User: The target is the tyrosine specific protein phosphatases domain-containing protein from Mesangiospermae.

Target sequence: MLLGKNTDGSFPIWSLIMFSPYLYFVQGFSVLRRLKSREDPYTEVVNGLFVGGWPSSPEKMPPGSPAVVDCTCEFPRVFSNSRNGYLCVPTWDTRSPDPGAIESAVRWACRKRTQNIPIFVHCAYGHGRSVAVMCALLVALGVVDDWKNAEKLIRDKRPYIRLNALHRKALEEWSKNRLSPPKTGSNSRH

Starting binder: SEYEEVYREARREYREQHRDDRASLERDLREAEEAGDEDEANLVRFGIRMLDLMYRIGDEFYYGQ

A model of the two together, with the target as the first chain:
């Protein structure tokens, strides 16, 4: 049972209260670690595509009023200068968006790119959840031919990224779904 | 199931990340001790304790049942 969910899918209030101090601790600890880090708050992977950590202040936002894909459950939407769009893909740290959520985010971001709107995909540090989504986006835009090459491209510019087994599994499933005929789960009909 | 195997692998990777982060701080501690900077050494020791707490609770929070 993740986070002590009730059988109806809701979280009991006492579970949220019990883990709230830990979540605040993690947020504070992560801010302090980022202050000591020399890592850039965001990285432009290719022209107009940014991956990074939670933008806790305006200078941590990429330029050009990017459309934002927020891959977190644990951080508030800090800033309103995402006037070109905001999409939340709520995902706990160490977990992955499922392949359907990845596809929806990628389609949304691709639509923004046809309007020449920059894209900023973020999570807490810009190392896991957001990298998984950015890998898929790079494949969908044709920058690279598979998510493993996308990962290498991102790592060249943001060396501390770390996709875990859940991220890799979600990307493999997402890739299979895209390479199959896009037949909506129907048989082999066209 | 295959999903359970992937879940267990991610949990192992989380524990590996803990060890890697801890090793980095242990290196910082040795450097502070060699430099005779006891204030920095104490700060790093505290950081290691907080890192361990974060990962211990996080292991149950993210991967516990």
């Amino acid at each position: 049972m993740l986070l002590g969910k009730n059988t109806d899918g809701s979280f009991p209030i006492w579970s949220l209260i019990m883990f709230s101090p830990y979540l605040y601790f993690v947020q504070g600890f992560s801010v302090l670690r980022r202050l000591k880090s020399r890592e850039d708050p965001y990285t432009e992977v290719v022209n107009g595509l940014f991956v990074g950590g939670w933008p806790s202040s305006p200078e941590k936002m990429p330029p050009g009023s990017p459309a934002v894909v927020d891959c977190t459950c644990e951080f508030p939407r800090v800033f309103s200068n995402s006037r070109n769009g905001y999409l939340c893909v709520p995902t706990w740290d160490t977990r992955s968006p499922d392949p359907g959520a990845i596809e929806s985010a990628v389609r949304w971001a691709c639509r923004k790119r046809t309007q020449n709107i920059p894209i900023f995909v973020h999570c807490a540090y810009g190392h896991g959840r957001s990298v998984a989504v950015m890998c898929a986006l790079l494949v969908a835009l044709g920058v690279v031919d598979d998510w493993k090459n996308a990962e290498k491209l991102i790592r060249d510019k943001r060396p501390y990224i770390r996709l875990n087994a859940l991220h890799r599994k979600a990307l493999e499933e997402w890739s299979k779904n895209r390479l199959s005929p896009p037949k909506t789960g129907s048989n082999s009909r066209h | 199931s295959e999903y359970e195997e992937v879940y267990r692998e991610a949990r192992r990777e989380y524990r590996e990340q803990h060890r890697d982060d801890r090793a980095s701080l242990e290196r910082d501690l040795r450097e502070a001790e060699e430099a005779g900077d006891e204030d920095e050494a104490n700060l790093v020791r505290f950081g290691i304790r907080m890192l361990d707490l974060m990962y211990r609770i996080g292991d149950e929070f993210y991967y516990g049942q």

All structures and binding effects here are computed, not measured.

What does changing the binder's Y to H at position 63 do?

Reply: Y63 rests against target T94 and hydrogen bonds to it. The mutant ranks about level, so the starting binder remains the reference. H63 has no lasting contact, but binder F61 and Y62 form new ones with T94, which may compensate.

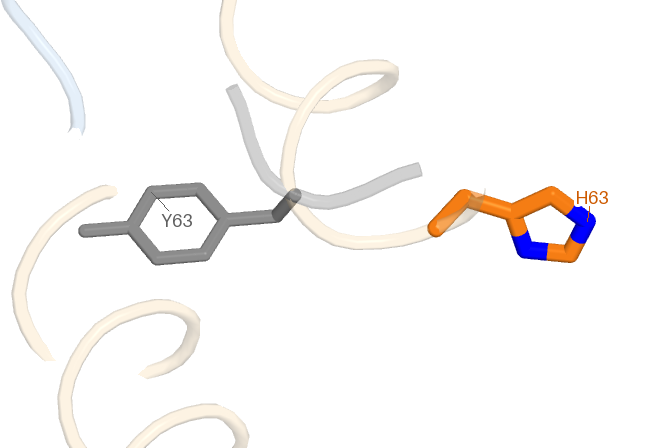
Y to H at position 63, with the old binder overlaid on the new pose: old side chain gray, new orange, and no target residue (otherwise blue) near enough to draw. Only one of the repeated predictions is pictured each time, with dashes for its possible hydrogen bonds; the discussion ignores those that don't recur across predictions.

User: And E to Q at position 13?

Reply: E13 touches target N164, hydrogen bonds to the A165 backbone and forms a salt bridge with R168. The mutant is superior by the score and becomes the reference. Q13 keeps the first two contacts, while both it and binder E9 lose their bridges to R168. The contacts don't explain the gain.

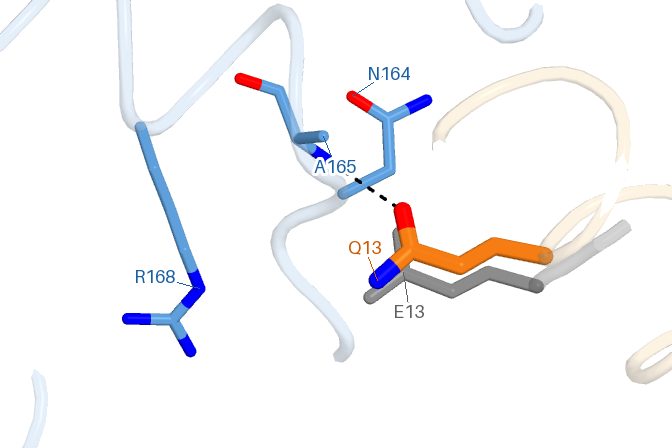
E to Q at position 13, with target N164, A165 and R168.

User: What about Y to E at position 7?

Reply: Y7 only grazes target R95 and L166. The mutation is predicted to boost binding and is kept. E7 lies against R95 in a salt bridge, and binder Y3 now reaches R95 and L166. Pairing opposite charges probably helps.

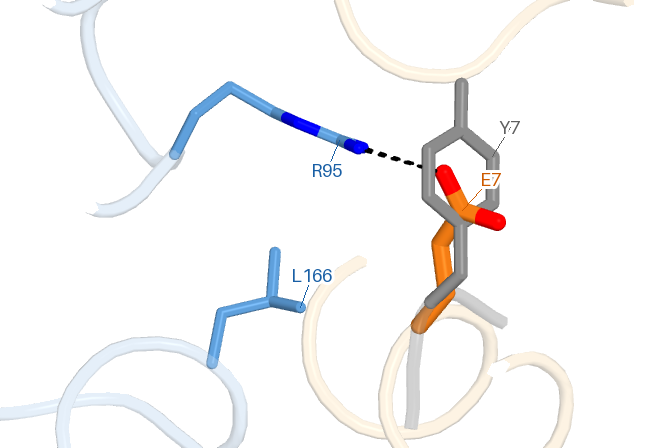
Y to E at position 7, with target R95 and L166.

User: V to N at position 6, with G to N at position 47?

Reply: V6 sits against target A165, L166 and K169, while G47 has no regular partner. This mutant ranks far lower, and no reliable bound arrangement emerges. A polar amide may suit valine's largely nonpolar site poorly, though either mutation could be responsible.

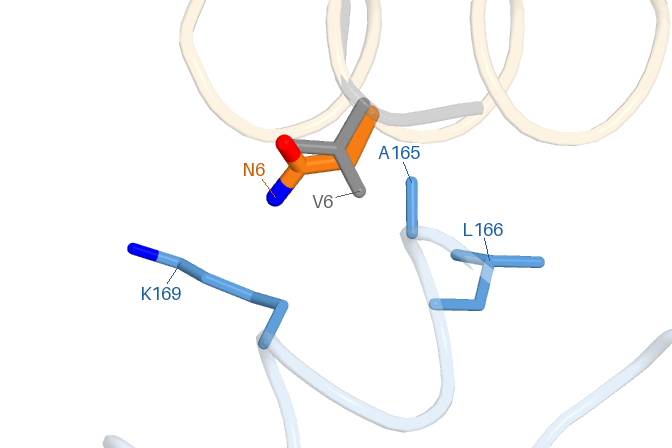
V to N at position 6, overlaid on the earlier pose, with target A165, L166 and K169.

User: How does Y to W at position 62 fare?

Reply: Y62 hydrogen bonds to target Y22, touches W92, D93 and T94, and bonds to R95 through its backbone. The predicted effect is strongly negative. W62 retains only the W92 and R95 contacts, suggesting that the larger ring fits this loop poorly.

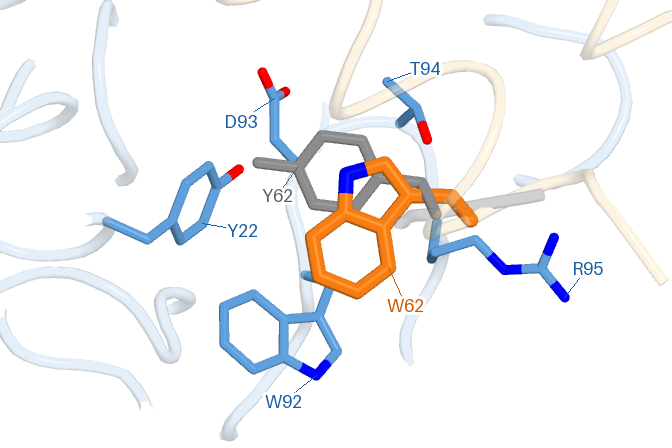
Y to W at position 62, with target Y22 and W92 through R95.

User: Y to K at position 3, plus M to F at position 54?

Reply: Y3 contacts target R95 and L166, and M54 lies against target F25 and F29. The ranking is essentially unchanged, and neither is kept. K3 loses its contacts, while F54 adds target V26. A loss and a gain may cancel, or both may matter little.

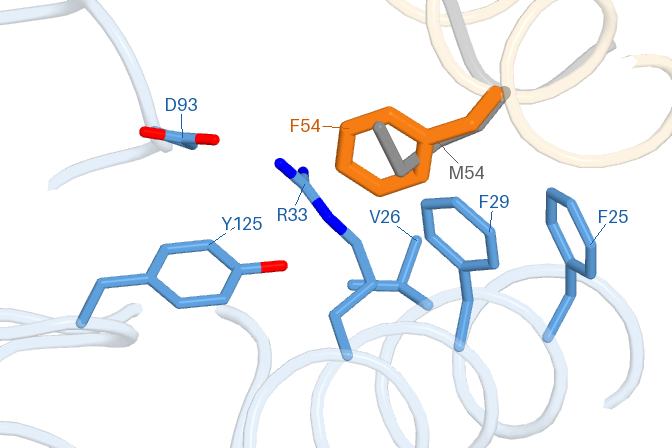
M to F at position 54, with target residues including F25, V26 and F29.

User: What about Y to L at position 63?

Reply: Y63 still touches and hydrogen bonds to target T94. The mutant is inferior by the score. L63 touches T94 without those bonds, and binder Y3 and E7 lose contacts with target R95. Since histidine is tolerated without the bonds too, the position may prefer a flat ring with some polarity.

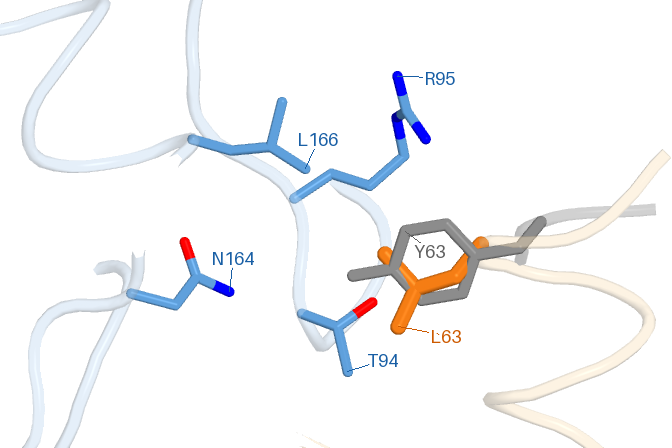
Y to L at position 63, with target T94, R95, N164 and L166.

User: And F to V at position 61?

Reply: F61 leans on target Y22 and W92. The predicted effect is neutral, so the reference stands. V61 still reaches W92, suggesting that a smaller hydrophobic group suffices.

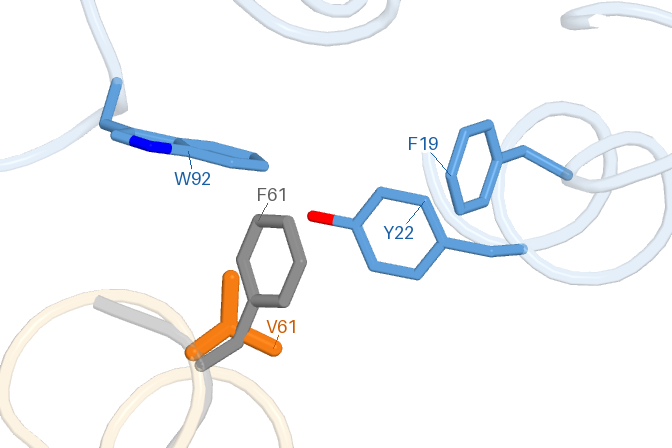
F to V at position 61, with target F19, Y22 and W92.

User: M to E at position 50?

Reply: M50 rests on target F29. The change is computed to be highly unfavorable. E50 meets target F25 instead, and probably pays for shedding water beside aromatic rings that cannot balance its charge.

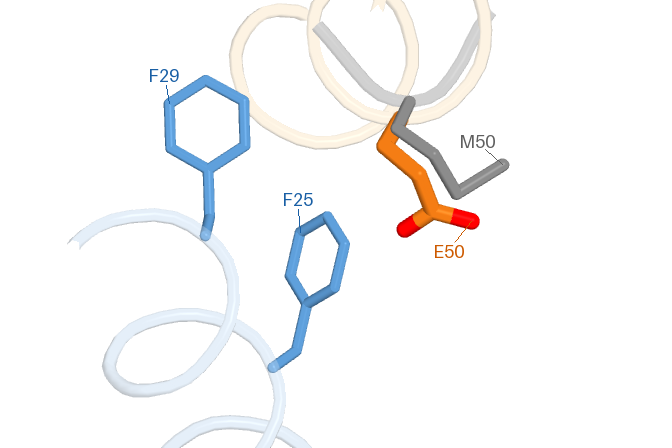
M to E at position 50, with target F25 and F29.

User: What of V to M at position 6 with M to I at position 54?

Reply: V6 touches target A165, L166 and K169, and M54 touches target F25 and F29. The mutant ranks lower. M6 loses L166, while I54 keeps both partners. The lost contact may be the cause, but neither mutation is seen alone.

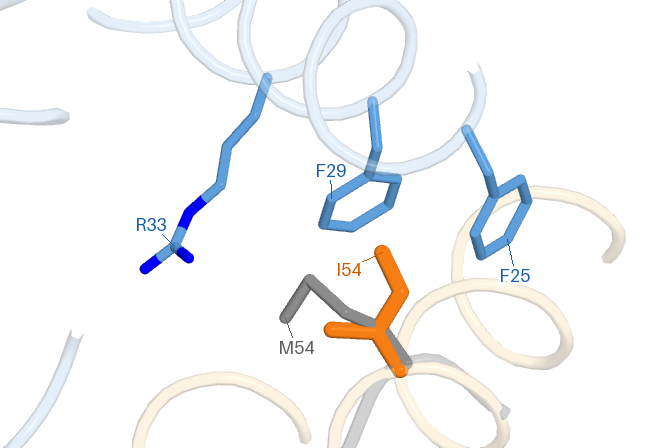
M to I at position 54, with target F25, F29 and R33.

User: E to F at position 7?

Reply: E7 forms the salt bridge with target R95. The mutation is predicted to diminish binding. F7 touches R95 but cannot pair with its charge, and binder Y3 loses its hydrogen bond there. With tyrosine also below glutamate, negative charge appears to be what counts.

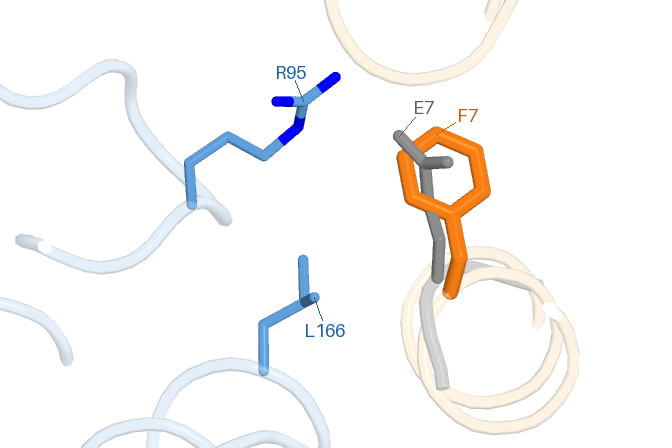
E to F at position 7, with target R95 and L166.

User: How about A to D at position 10?

Reply: A10 nestles against target L166. The mutant is far inferior by the score and cannot be placed on the target with confidence. The site likely has little room for a larger, charged group.

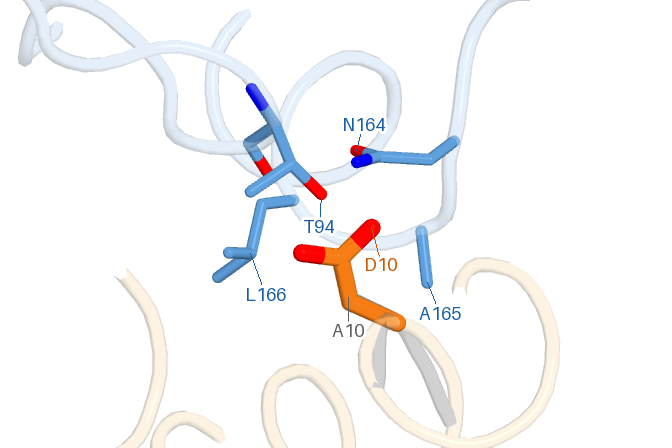
A to D at position 10, overlaid on the earlier pose, with target T94, N164, A165 and L166.

User: E to A at position 40?

Reply: E40 forms a salt bridge with target K36. The change is computed to be neutral and is not kept. A40 makes no lasting contact, but binder D28 takes over the bridge, perhaps covering the loss.

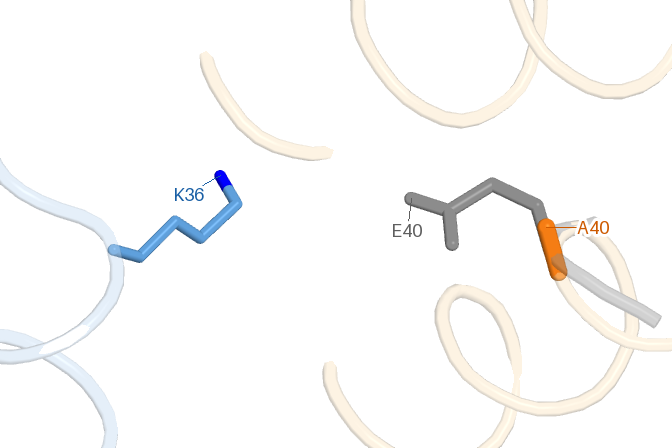
E to A at position 40, with target K36.

User: And A to N at position 10?

Reply: Here again, A10's methyl group touches target L166. The predicted effect is sharply negative. N10 hydrogen bonds to target N164 and the backbones of T94, A165 and L166, yet binder Y3 and E7 lose contacts with target R95. As with aspartate, extra polar bulk seems costly, even when it finds bonding partners.

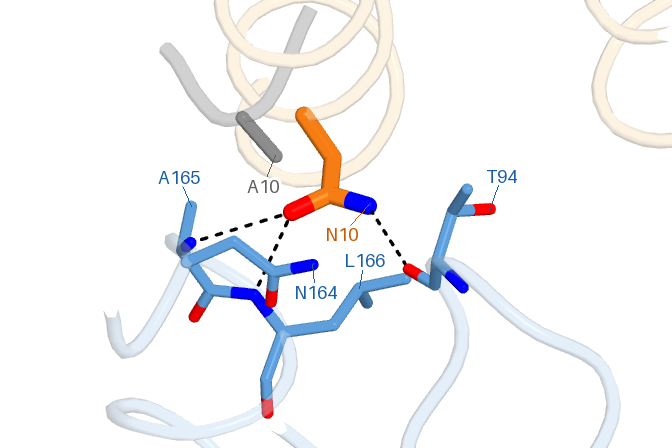
A to N at position 10, with target T94, N164, A165 and L166.

User: Q to E at position 17, together with G to M at position 47?

Reply: Q17 touches target R162, and G47 has no consistent contact. The pair is computed to be favorable and enters the reference. E17 stays against R162, which gains a salt bridge from binder D21. M47 spans target F29, L32, R33 and K36. Added hydrophobic contact, better charge matching or both could explain the gain.

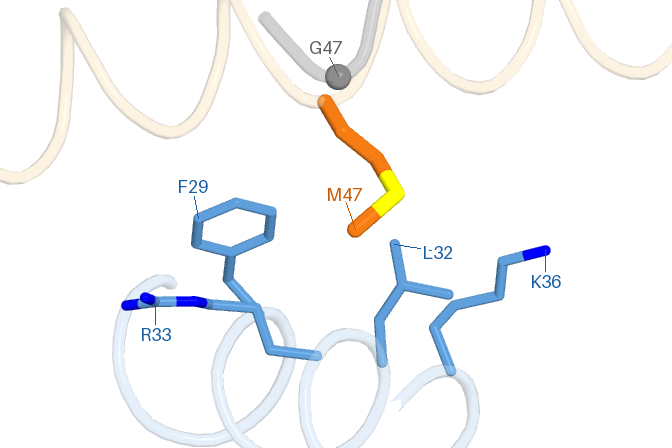
G to M at position 47, with target F29, L32, R33 and K36.

User: I to M at position 57, with Y to S at position 63?

Reply: I57 touches target F19 and Y22, while Y63 engages target T94 and R95. The mutant ranks much lower. M57 trades F19 for F25, S63 loses contact, and binder E17 ends up near the like-charged target D93. Losing the ring at 63 plausibly hurts, though its share is uncertain.

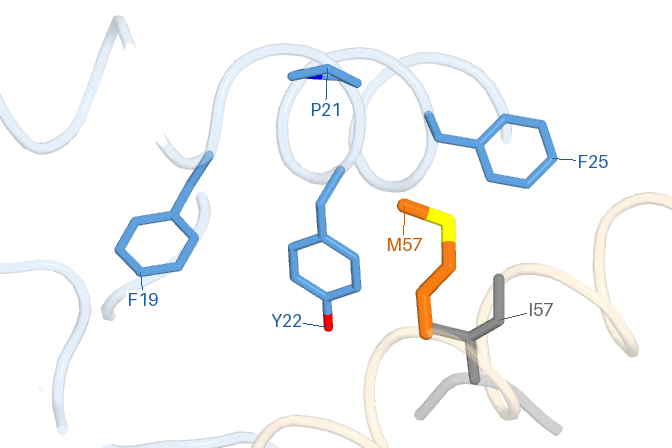
I to M at position 57, with target F19, P21, Y22 and F25.

User: What does E to R at position 60 do?

Reply: E60 has no stable target partner. The mutant ranks about even, leaving the reference in place. R60 finds none either, which may explain the tolerance, although binder E17 and D21 lose contact with target R162.

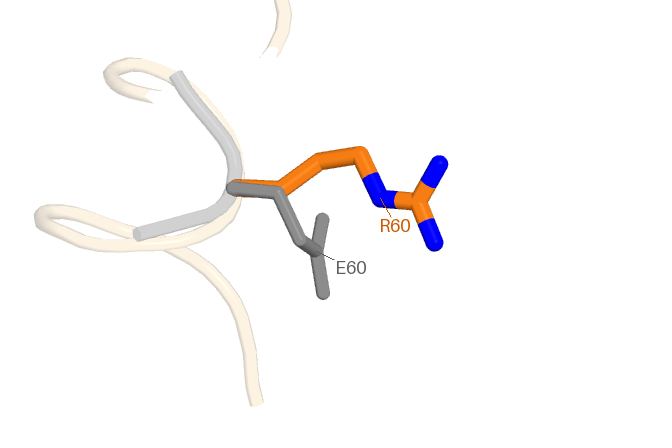
E to R at position 60, with no target residue near enough to draw.

User: V to E at position 6, plus Q to S at position 13?

Reply: V6 lies against target A165, L166 and K169, while Q13 touches target N164 and bonds to the A165 backbone. The pair is predicted to diminish binding greatly. E6 swaps its packing for a salt bridge with K169, S13 loses the hydrogen bond, and binder Y3 and A10 leave L166. The bridge apparently cannot offset these losses, though the mutations can't be judged separately.

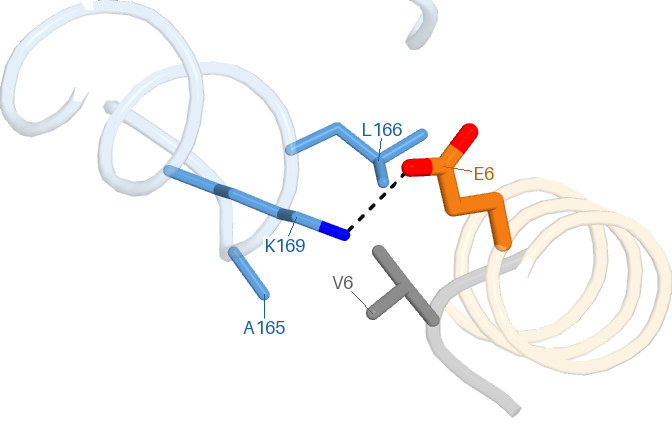
V to E at position 6, with target A165, L166 and K169.

User: Which design is best overall, and what does this target want?

Reply: The best carries Y to E at position 7, E to Q at position 13, Q to E at position 17 and G to M at position 47. It ranks far higher than the start, with a confidently predicted interface.

Final binder: SEYEEVEREARRQYREEHRDDRASLERDLREAEEAGDEDEANLVRFMIRMLDLMYRIGDEFYYGQ

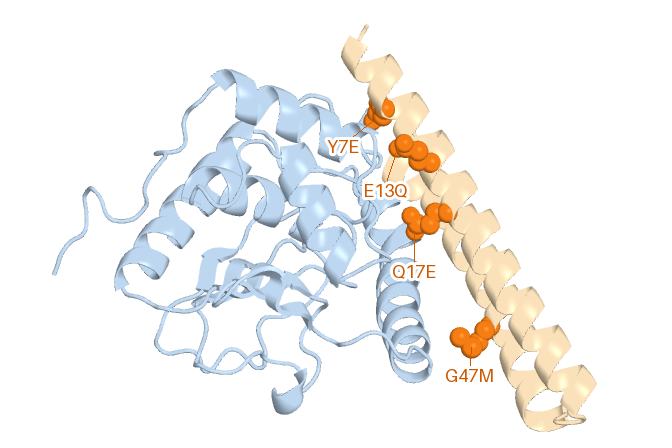
The final complex, with the target pale blue, the binder pale orange and side chains that differ from the start as orange spheres.

On the binder's first helix, the predictions favor compact, nonpolar V6 and A10 against target L166, an acidic residue at 7 facing target R95, and neutral Q13 beside the target's A165 backbone. On the second, they favor hydrophobic residues at 50 and 54 over target F25 and F29, extended by M47, whose benefit is seen only alongside E17. Against the target's W92 to R95 loop, they favor tyrosine at 62 and tyrosine or histidine at 63. Binder positions 40, 60 and 61 appear more forgiving.

They argue against larger polar residues at 10, negative charge at 50, tryptophan at 62 and leucine at 63. Replacing V6 also looks risky, though that evidence comes only from paired mutations.